Interviewer: How does a small helical binder grip a site that mixes exposed loop backbone, aromatic rings and acidic side chains? The target is a YkgJ family cysteine cluster protein from the PVC group, and the minibinder has 72 residues.

The target is: MCLRLSQEDAMDKNNDSTQTSKSLPWYKEGLRFQCTECGKCCTGSPGYVWITELEMQAVAKLLKMSLEMFKKKYTRQRENRYSLIEKKNFNNEYDCIFLKDKKCSIYQERPRQCRTFPWWKENLASEESWKAAAQYCEGIHEEAALVPYEKIEQQLHLNQNSLIQKS

The starting binder is: QDYEERLRAAARRLRRRGGFSLEEIERELQRLAQRMEREGRRFLPRPFARYFGALLEAMIRRVLREVQQQQQ

The predicted pose of the binder on its target:
């Protein structure tokens, strides 16, 4: 699932570490990205959509069910973390339980993981890493909107640890 | 886990032992990446699971460039 940058993500308190003397990253001129809602990030190889208690509460409210029912119906636990479950489709790929007709049925309440993609440490490590992500994300292309460096850093800091590591 | 730093550390160890061509170092990094991919598979967030191999390959190429530059 490609992430559309939204204005409600913008009001982090300005700690303004960009005025330090450290060298700027390779993406200092910004990167081009605009989510096309293609659904590709919600299907394919098995994986996890890590979801916090607060995020589960928001999705449960959206779906008009209790948190306990949501956890039972839509999540699995692993090492004291909750992930959304998946279902295997007819092509032997794994779909997030909320993928419907190539779209995320809970888009407005997407977990932080989905909301901040593609602005992850691993994707931003180098130009080569970014190109690897571009192979699978239609929203990464030359004619996409320019996302300025400051917005990229804001999204990256929402995920201060690697999403592969537990948070 | 910083996957790129693990690859870089492995390359440094091979350089210290000596006698390894760049191609031999690449093969060992590819073997390490395969182990890391299997190891991390149980925890990979979507959509990483779909392109994690490509990310590891990008990291290998960057580490190999560093090794090549240091041999000059």
């Amino acid at each position: 699932m490609c992430l559309r940058l939204s204005q409600e993500d913008a009001m982090d308190k300005n700690n303004d570490s960009t005025q330090t003397s450290k060298s700027l990253p390779w993406y200092k001129e910004g990167l081009r990205f605009q989510c096309t809602e293609c659904g590709k990030c919600c299907t394919g190889s098995p994986g996890y959509v890590w979801i916090t208690e607060l995020e589960m509460q928001a999705v449960a409210k959206l779906l008009k069910m209790s948190l306990e029912m949501f956890k039972k119906k839509y999540t699995r636990q692993r090492e004291n973390r909750y992930s959304l479950i998946e279902k295997k489709n007819f092509n032997n790929e794994y779909d997030c339980i909320f993928l419907k007709d190539k779209k995320c049925s809970i888009y407005q309440e997407r977990p932080r993981q989905c909301r901040t993609f593609p602005w992850w440490k691993e994707n931003l490590a180098s130009e080569e890493s970014w190109k690897a992500a571009a192979q699978y994300c239609e929203g990464i292309h030359e004619e996409a909107a320019l996302v300025p460096y400051e917005k990229i850093e804001q999204q990256l800091h929402l995920n201060q640890n690697s999403l592969i590591q537990k948070s | 886990q910083d996957y790129e730093e693990r690859l870089r550390a492995a390359a440094r160890r091979l350089r210290r032992r000596g006698g390894f061509s760049l191609e031999e170092i690449e093969r060992e990094l590819q073997r390490l990446a395969q182990r890391m991919e299997r190891e991390g598979r149980r925890f990979l967030p979507r959509p990483f699971a779909r392109y994690f191999g490509a990310l590891l390959e990008a990291m290998i190429r960057r580490v190999l460039r560093e090794v090549q530059q240091q041999q000059q």

Designer: It has to cover nonpolar surface while giving buried polar groups new partners in place of water. All structures and binding outcomes here are computed, not measured.

Interviewer: Would the binder bind better or worse after changing its tyrosine 3 to arginine, arginine 42 to valine and alanine 58 to glycine?

Designer: Far worse, the prediction says. Originally, these positions touch target Ile164, Tyr48 and Glu128, respectively; now no reliable pose emerges. Losing the ring may cost packing, and glycine may loosen the third helix.

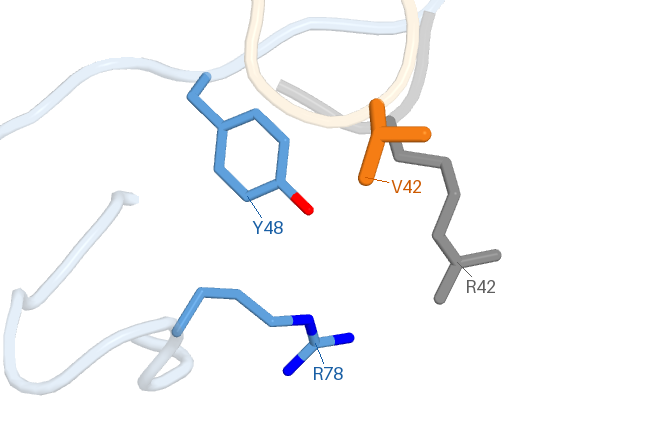
Binder arginine 42 to valine, old side chain gray and new orange, with target Tyr48 and Arg78 in blue. Here and below, any dashes link polar atoms that lie close in one sampled model; a bond that most other predictions lack is treated as absent in the text.

Interviewer: Do phenylalanine 43 to alanine and phenylalanine 52 to aspartate make a better or a worse binder?

Designer: A far worse one, as modelled. The rings rest against target Glu79 and Ile164, respectively, and without them the binder's placement is uncertain. Alanine probably leaves a gap, while aspartate brings charge to a nonpolar contact.

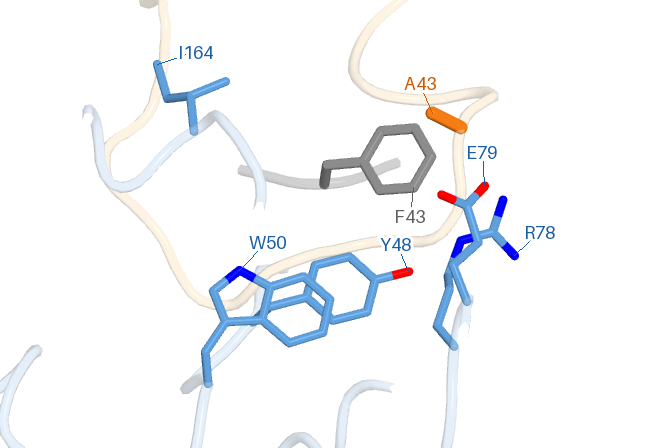
Binder phenylalanine 43 to alanine, overlaid on the earlier pose, with target Trp50, Arg78 and Glu79.

Interviewer: How does a design with phenylalanine 43 to glutamine, tyrosine 51 to valine and arginine 62 to tryptophan rank against the running best?

Designer: Far below it in predicted binding, with no dependable pose. Binder Tyr51, in the central loop, lies against target Phe117, Ala133 and Tyr136 and hydrogen-bonds to Asn123. Valine lacks its reach and hydroxyl, though the other edits also replace contacting residues.

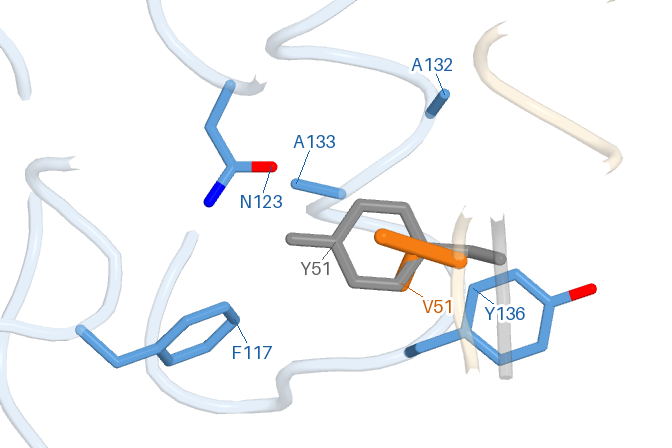
Binder tyrosine 51 to valine, with target Phe117, Asn123 and Tyr136.

Interviewer: Is binding better or worse after arginine 41 to methionine, leucine 55 to lysine and arginine 61 to asparagine?

Designer: Much worse, computationally, and the new contacts are unclear. Both arginines only graze the target, whereas binder Leu55, on the third helix, nestles against target Glu122, Ser129 and Ala132. Partly burying a charge there is a plausible cost.

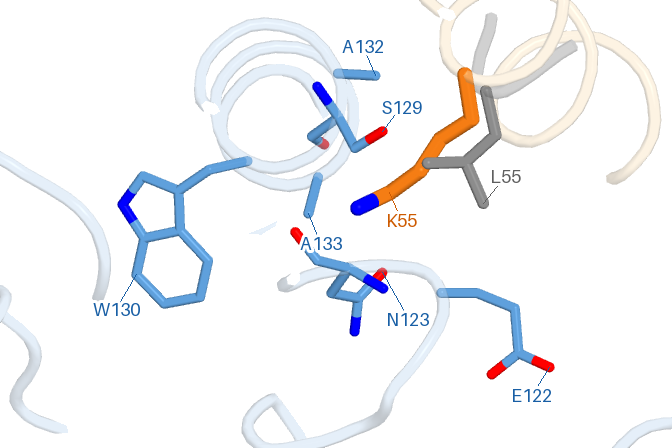
Binder leucine 55 to lysine, overlaid on the earlier pose, with target Glu122, Ser129 and Ala132.

Interviewer: What sort of binder comes from glutamine 1 to serine, tyrosine 51 to tryptophan and phenylalanine 52 to tyrosine?

Designer: A far weaker one is predicted, without a trustworthy pose. Tryptophan may not reproduce tyrosine's hydrogen bond to target Asn123, and the hydroxyl added at binder position 52 may suit target Ile164 poorly.

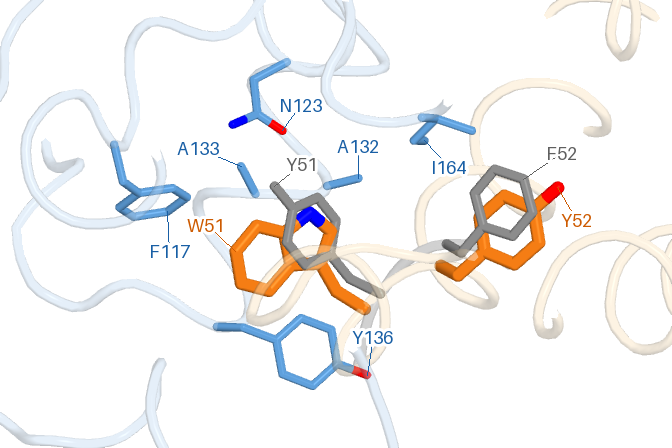
Binder tyrosine 51 to tryptophan and phenylalanine 52 to tyrosine, with target Asn123, Tyr136 and Ile164.

Interviewer: Where do arginine 42 to proline, phenylalanine 43 to tyrosine and phenylalanine 48 to glutamine place the design?

Designer: About level with the running best in predicted binding, so they aren't kept. Binder Pro42 preserves the backbone hydrogen bond to target Tyr48. Binder Tyr43 touches target Arg78 and Glu79 but loses the backbone bond to Trp50. Binder Gln48 retains target Trp120 while releasing Glu122 and Ile164. Gains and losses may cancel.

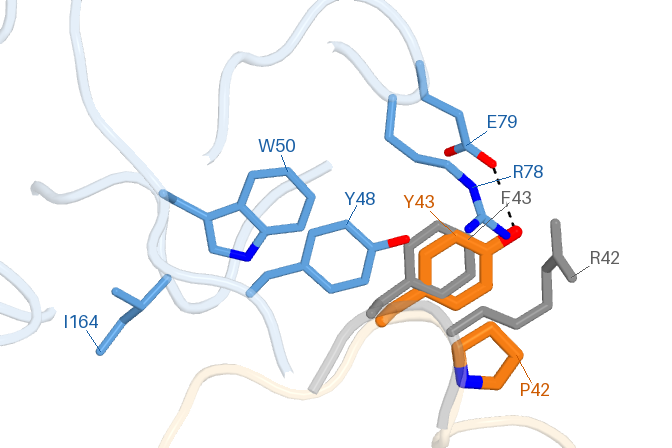
Binder phenylalanine 43 to tyrosine and arginine 42 to proline, with target Tyr48, Arg78 and Glu79.

Interviewer: Would it bind better or worse with arginine 41 to valine, arginine 42 to leucine and arginine 46 to threonine?

Designer: Worse, by prediction. From the loop, binder Arg46 hydrogen-bonds to the backbone of target Thr43, Ser45 and Tyr94 and forms a salt bridge with Glu86. Threonine keeps the main-chain bonds to target Tyr48 and Gln113 but loses those side-chain interactions, presumably because it is short and neutral.

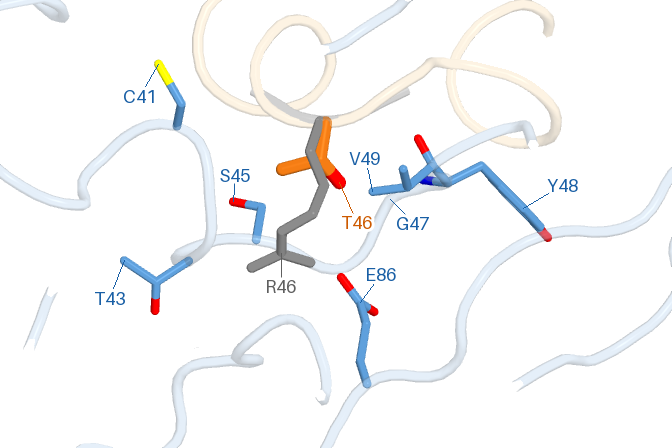
Binder arginine 46 to threonine, with target Thr43, Ser45, Tyr48 and Glu86.

Interviewer: Do tyrosine 3 to valine, proline 45 to phenylalanine and alanine 49 to glutamine give a better or a worse binder?

Designer: A much worse one in the model, with no clear placement. Binder Pro45 tucks among target Gln113, Trp120, Leu163 and Ile164, while binder Ala49 meets target Ser45. Larger side chains may crowd both spots, and losing proline may relax the loop.

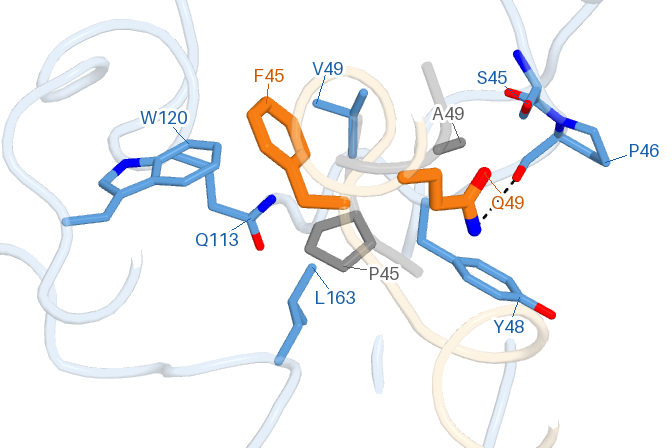
Binder proline 45 to phenylalanine and alanine 49 to glutamine, with target Ser45, Gln113 and Trp120.

Interviewer: How would you rank arginine 42 to glutamine, proline 47 to tryptophan and alanine 49 to leucine?

Designer: Below the running best, as computed. Binder Pro47 fits against target Cys41, Phe117 and Trp120. The added bulk may overfill the space around the loop, but the new pose is too uncertain to tell.

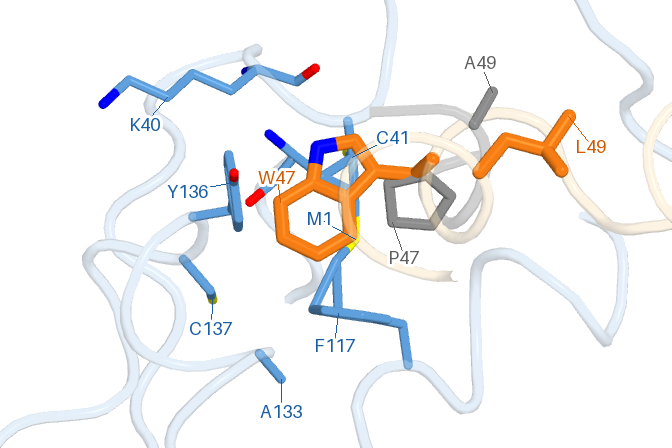
Binder proline 47 to tryptophan and alanine 49 to leucine, with target Cys41, Phe117 and Tyr136.

Interviewer: Better or worse after arginine 46 to asparagine and proline 47 to leucine?

Designer: Far worse is the expectation, and no convincing complex appears. Asparagine cannot replace the salt bridge to target Glu86, and leucine frees the backbone where proline meets target Phe117 and Trp120.

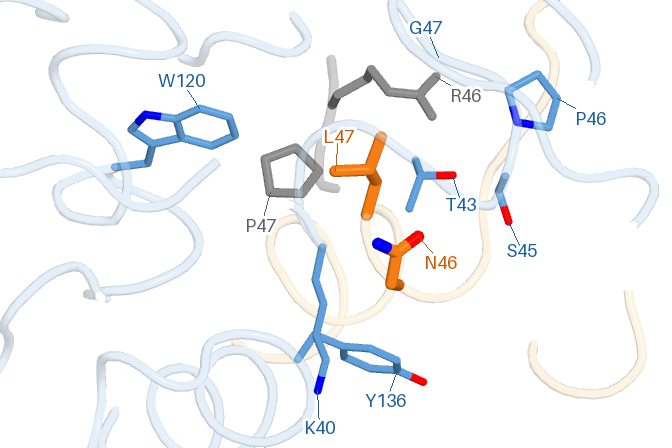
Binder arginine 46 to asparagine and proline 47 to leucine, overlaid on the earlier pose, with target Thr43, Ser45 and Trp120.

Interviewer: Is it a better or a worse binder with arginine 46 to leucine, arginine 50 to threonine and tyrosine 51 to valine?

Designer: A far worse one, predictions suggest, with its position unresolved. The charge facing target Glu86 disappears, and both side chains leaning on target Tyr136 shrink, probably weakening the loop's grip on either side.

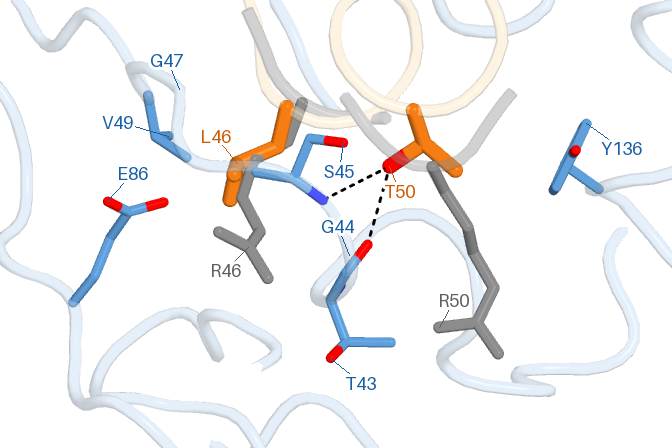
Binder arginine 46 to leucine and arginine 50 to threonine, with target Glu86 and Tyr136.

Interviewer: Where does a design with glutamine 1 to glutamate, proline 47 to phenylalanine and alanine 58 to histidine stand?

Designer: Far below the running best in modelled binding. Aromatic rings replace compact residues that touch target Phe117 and Glu128, respectively. Crowding is possible, though there is no reliable pose to show it.

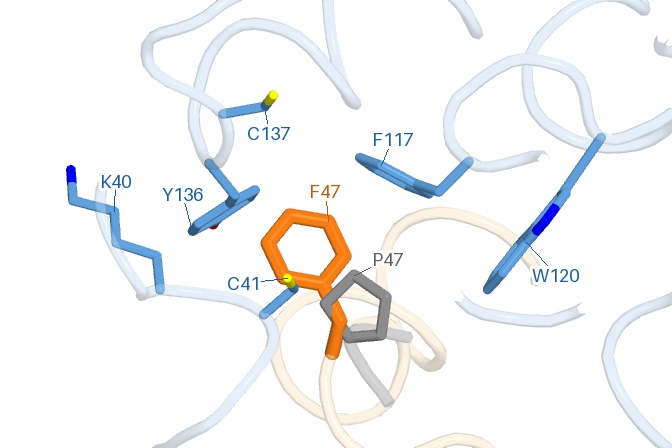
Binder proline 47 to phenylalanine, with target Cys41, Phe117 and Trp120.

Interviewer: Would binding be better or worse with aspartate 2 to glutamine and arginine 46 to methionine?

Designer: Worse, going by the prediction. Binder Asp2 only brushes the target. Binder Met46 still lies along target Cys42, Gly47 and Val49, but the salt bridge and side-chain hydrogen bonds vanish. Filling this pocket seems insufficient without a positive tip.

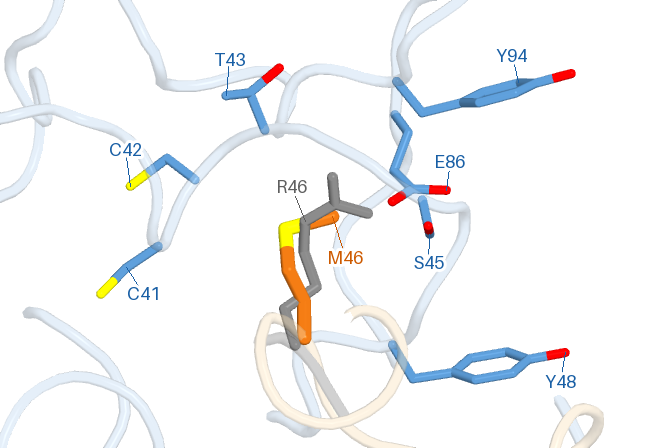
Binder arginine 46 to methionine, with target Cys42, Glu86 and Tyr94.

Interviewer: Do arginine 46 to lysine and proline 47 to histidine make a better or a worse binder?

Designer: A better one, as predicted, and it becomes the running best. Binder Lys46 keeps the salt bridge to target Glu86 and the bonds to the backbone of Ser45 and Tyr94. Binder His47 retains proline's neighbours, also touches target Cys114 and hydrogen-bonds to Gln113. A modest polar ring may suit this partly aromatic recess, though neither edit is seen alone.

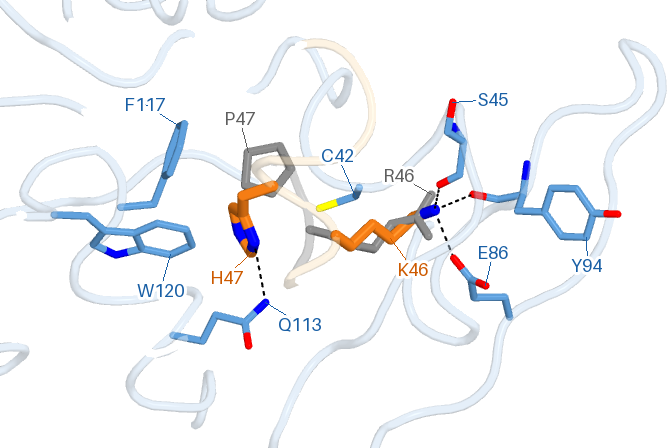
Binder arginine 46 to lysine and proline 47 to histidine, with target Glu86, Gln113, Phe117 and Trp120.

Interviewer: Against that design, how does adding glutamate 4 to alanine, glutamate 39 to isoleucine and phenylalanine 43 to tyrosine rank?

Designer: Far above it in predicted binding, so all three carry forward. Binder Tyr43, on the second helix, keeps the packing against target Trp50, Arg78 and Glu79 and adds a hydrogen bond to Glu79. Binder Ala4 hardly reaches the target and Ile39 makes no lasting contact. Elsewhere, binder Asp2 settles against target Lys121, and binder Tyr3 and Met59 against target Glu122. The hydroxyl may help, as may shedding negative charge; tyrosine's earlier appearance in a level design cautions against crediting it alone.

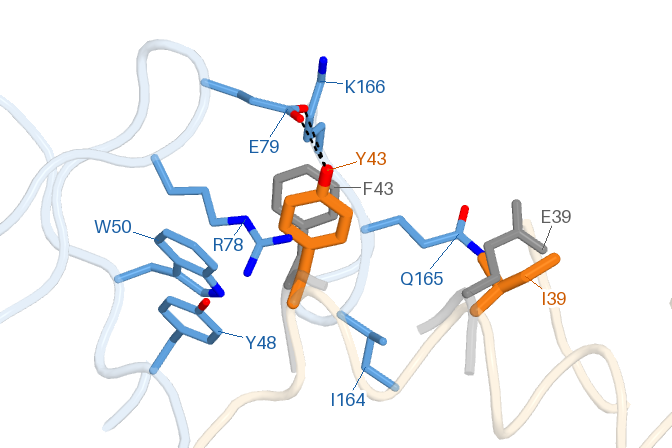
Binder phenylalanine 43 to tyrosine and glutamate 39 to isoleucine, with target Trp50, Arg78 and Glu79.

Interviewer: Better or worse after arginine 12 to tryptophan, alanine 58 to leucine and glutamate 66 to serine?

Designer: Far worse, as computed. Binder Leu58 touches target Glu128 just as alanine does, and the other two positions have no steady contact before or after. The newly gained packing against target Lys121 and Glu122 disappears, but the local contacts don't explain why.

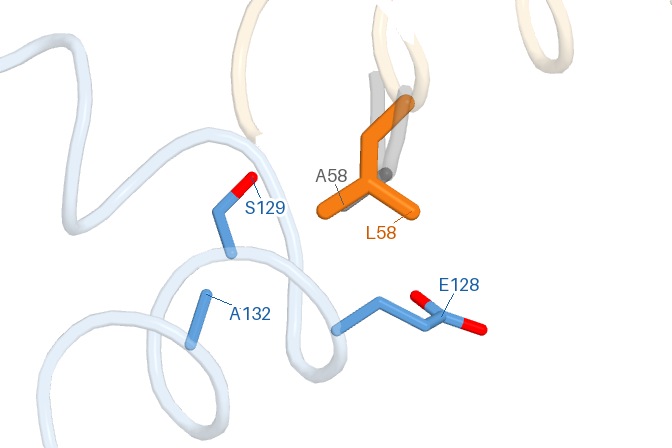
Binder alanine 58 to leucine, with target Glu128, Ser129 and Ala132.

Interviewer: What kind of binder results from arginine 8 to methionine and histidine 47 to tryptophan?

Designer: A much worse one is expected. Binder position 8 stays off the interface. Binder Trp47 keeps target Cys41 and Phe117 but trades Gln113, Cys114 and Trp120 for Lys40, Tyr136 and Cys137, losing the hydrogen bond. It appears too large for histidine's niche.

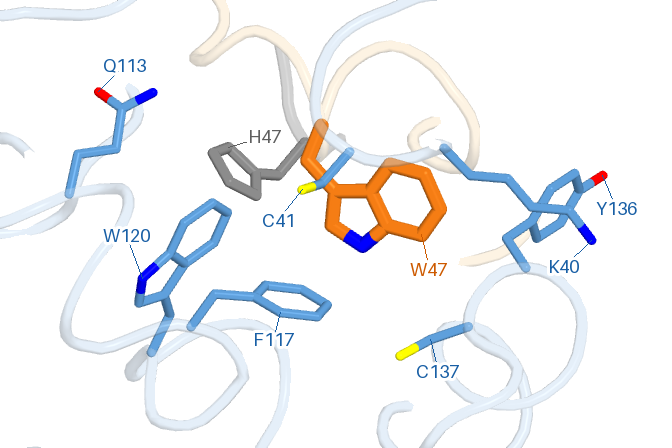
Binder histidine 47 to tryptophan, with target Lys40, Gln113, Trp120 and Tyr136.

Interviewer: How should arginine 42 to proline with glutamine 69 to glutamate be ranked?

Designer: Below the running best, by prediction. Binder position 42 loses its backbone bond to target Arg78, and neighbouring binder Tyr43 lets go of target Trp50. Binder position 69 has no stable contact either way. Proline appears in the earlier level design, so any cost probably depends on its surroundings.

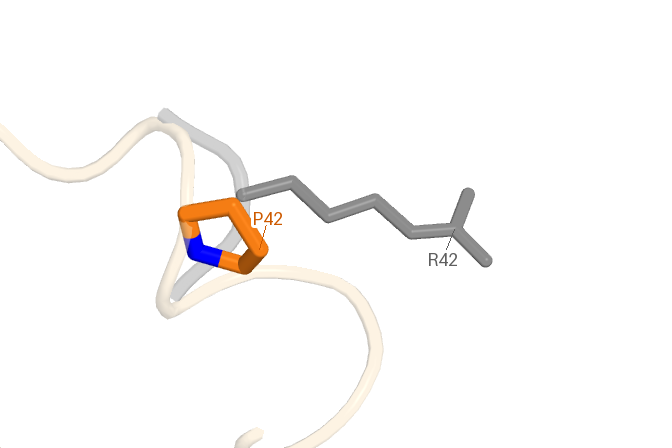
Binder arginine 42 to proline, with the old binder overlaid on the new pose and no target residue near enough to draw.

Interviewer: Would it bind better or worse after proline 45 to isoleucine, lysine 46 to tryptophan and phenylalanine 48 to histidine?

Designer: Far worse, in the model, with no credible pose. Binder Pro45 and Phe48 both cover target Trp120 and Ile164, and binder Lys46 pairs with target Glu86. The edits probably disturb shape, packing and charge pairing together.

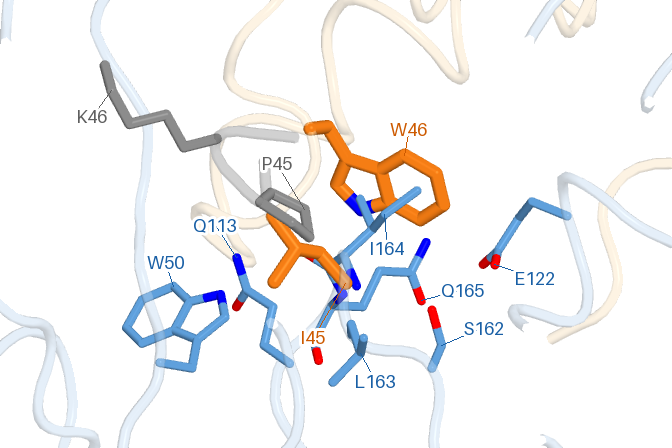
Binder lysine 46 to tryptophan and proline 45 to isoleucine, overlaid on the earlier pose, with target Gln113, Leu163 and Ile164.

Interviewer: Which design is best overall?

Designer: The one combining glutamate 4 to alanine, glutamate 39 to isoleucine, phenylalanine 43 to tyrosine, arginine 46 to lysine and proline 47 to histidine. It is predicted to bind far better than the start, with a confidently modelled interface.

Its sequence is: QDYAERLRAAARRLRRRGGFSLEEIERELQRLAQRMERIGRRYLPKHFARYFGALLEAMIRRVLREVQQQQQ

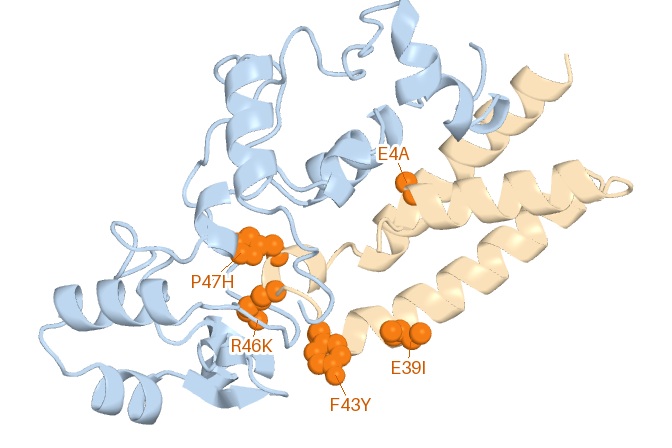
The whole final complex, target pale blue and binder pale orange, with side chains that differ from the start as orange spheres.

Interviewer: So what does this target want from a binder?

Designer: The predictions favor an interface centred on binder positions 43 to 51. Position 46 wants a long, positive side chain for target Glu86 and the nearby backbone. Alongside lysine there, histidine suits position 47, combining packing with a bond to target Gln113, and tyrosine at 43 does likewise with target Glu79. Binder Leu44 pairs its backbone with target Tyr48, while binder Pro45 and Tyr51 cover target Trp120 and Tyr136, respectively. On the third helix, the favored design keeps nonpolar Phe52 and Leu55, small Ala58, and Arg62 and Arg65 facing target Glu128.

Because the edits come in groups, each preference is an inference. Still, the predictions argue against neutral residues at binder position 46, large hydrophobic ones at 47, extra bulk at 45, 49 or 58, charge at 52 or 55, and replacing Tyr51.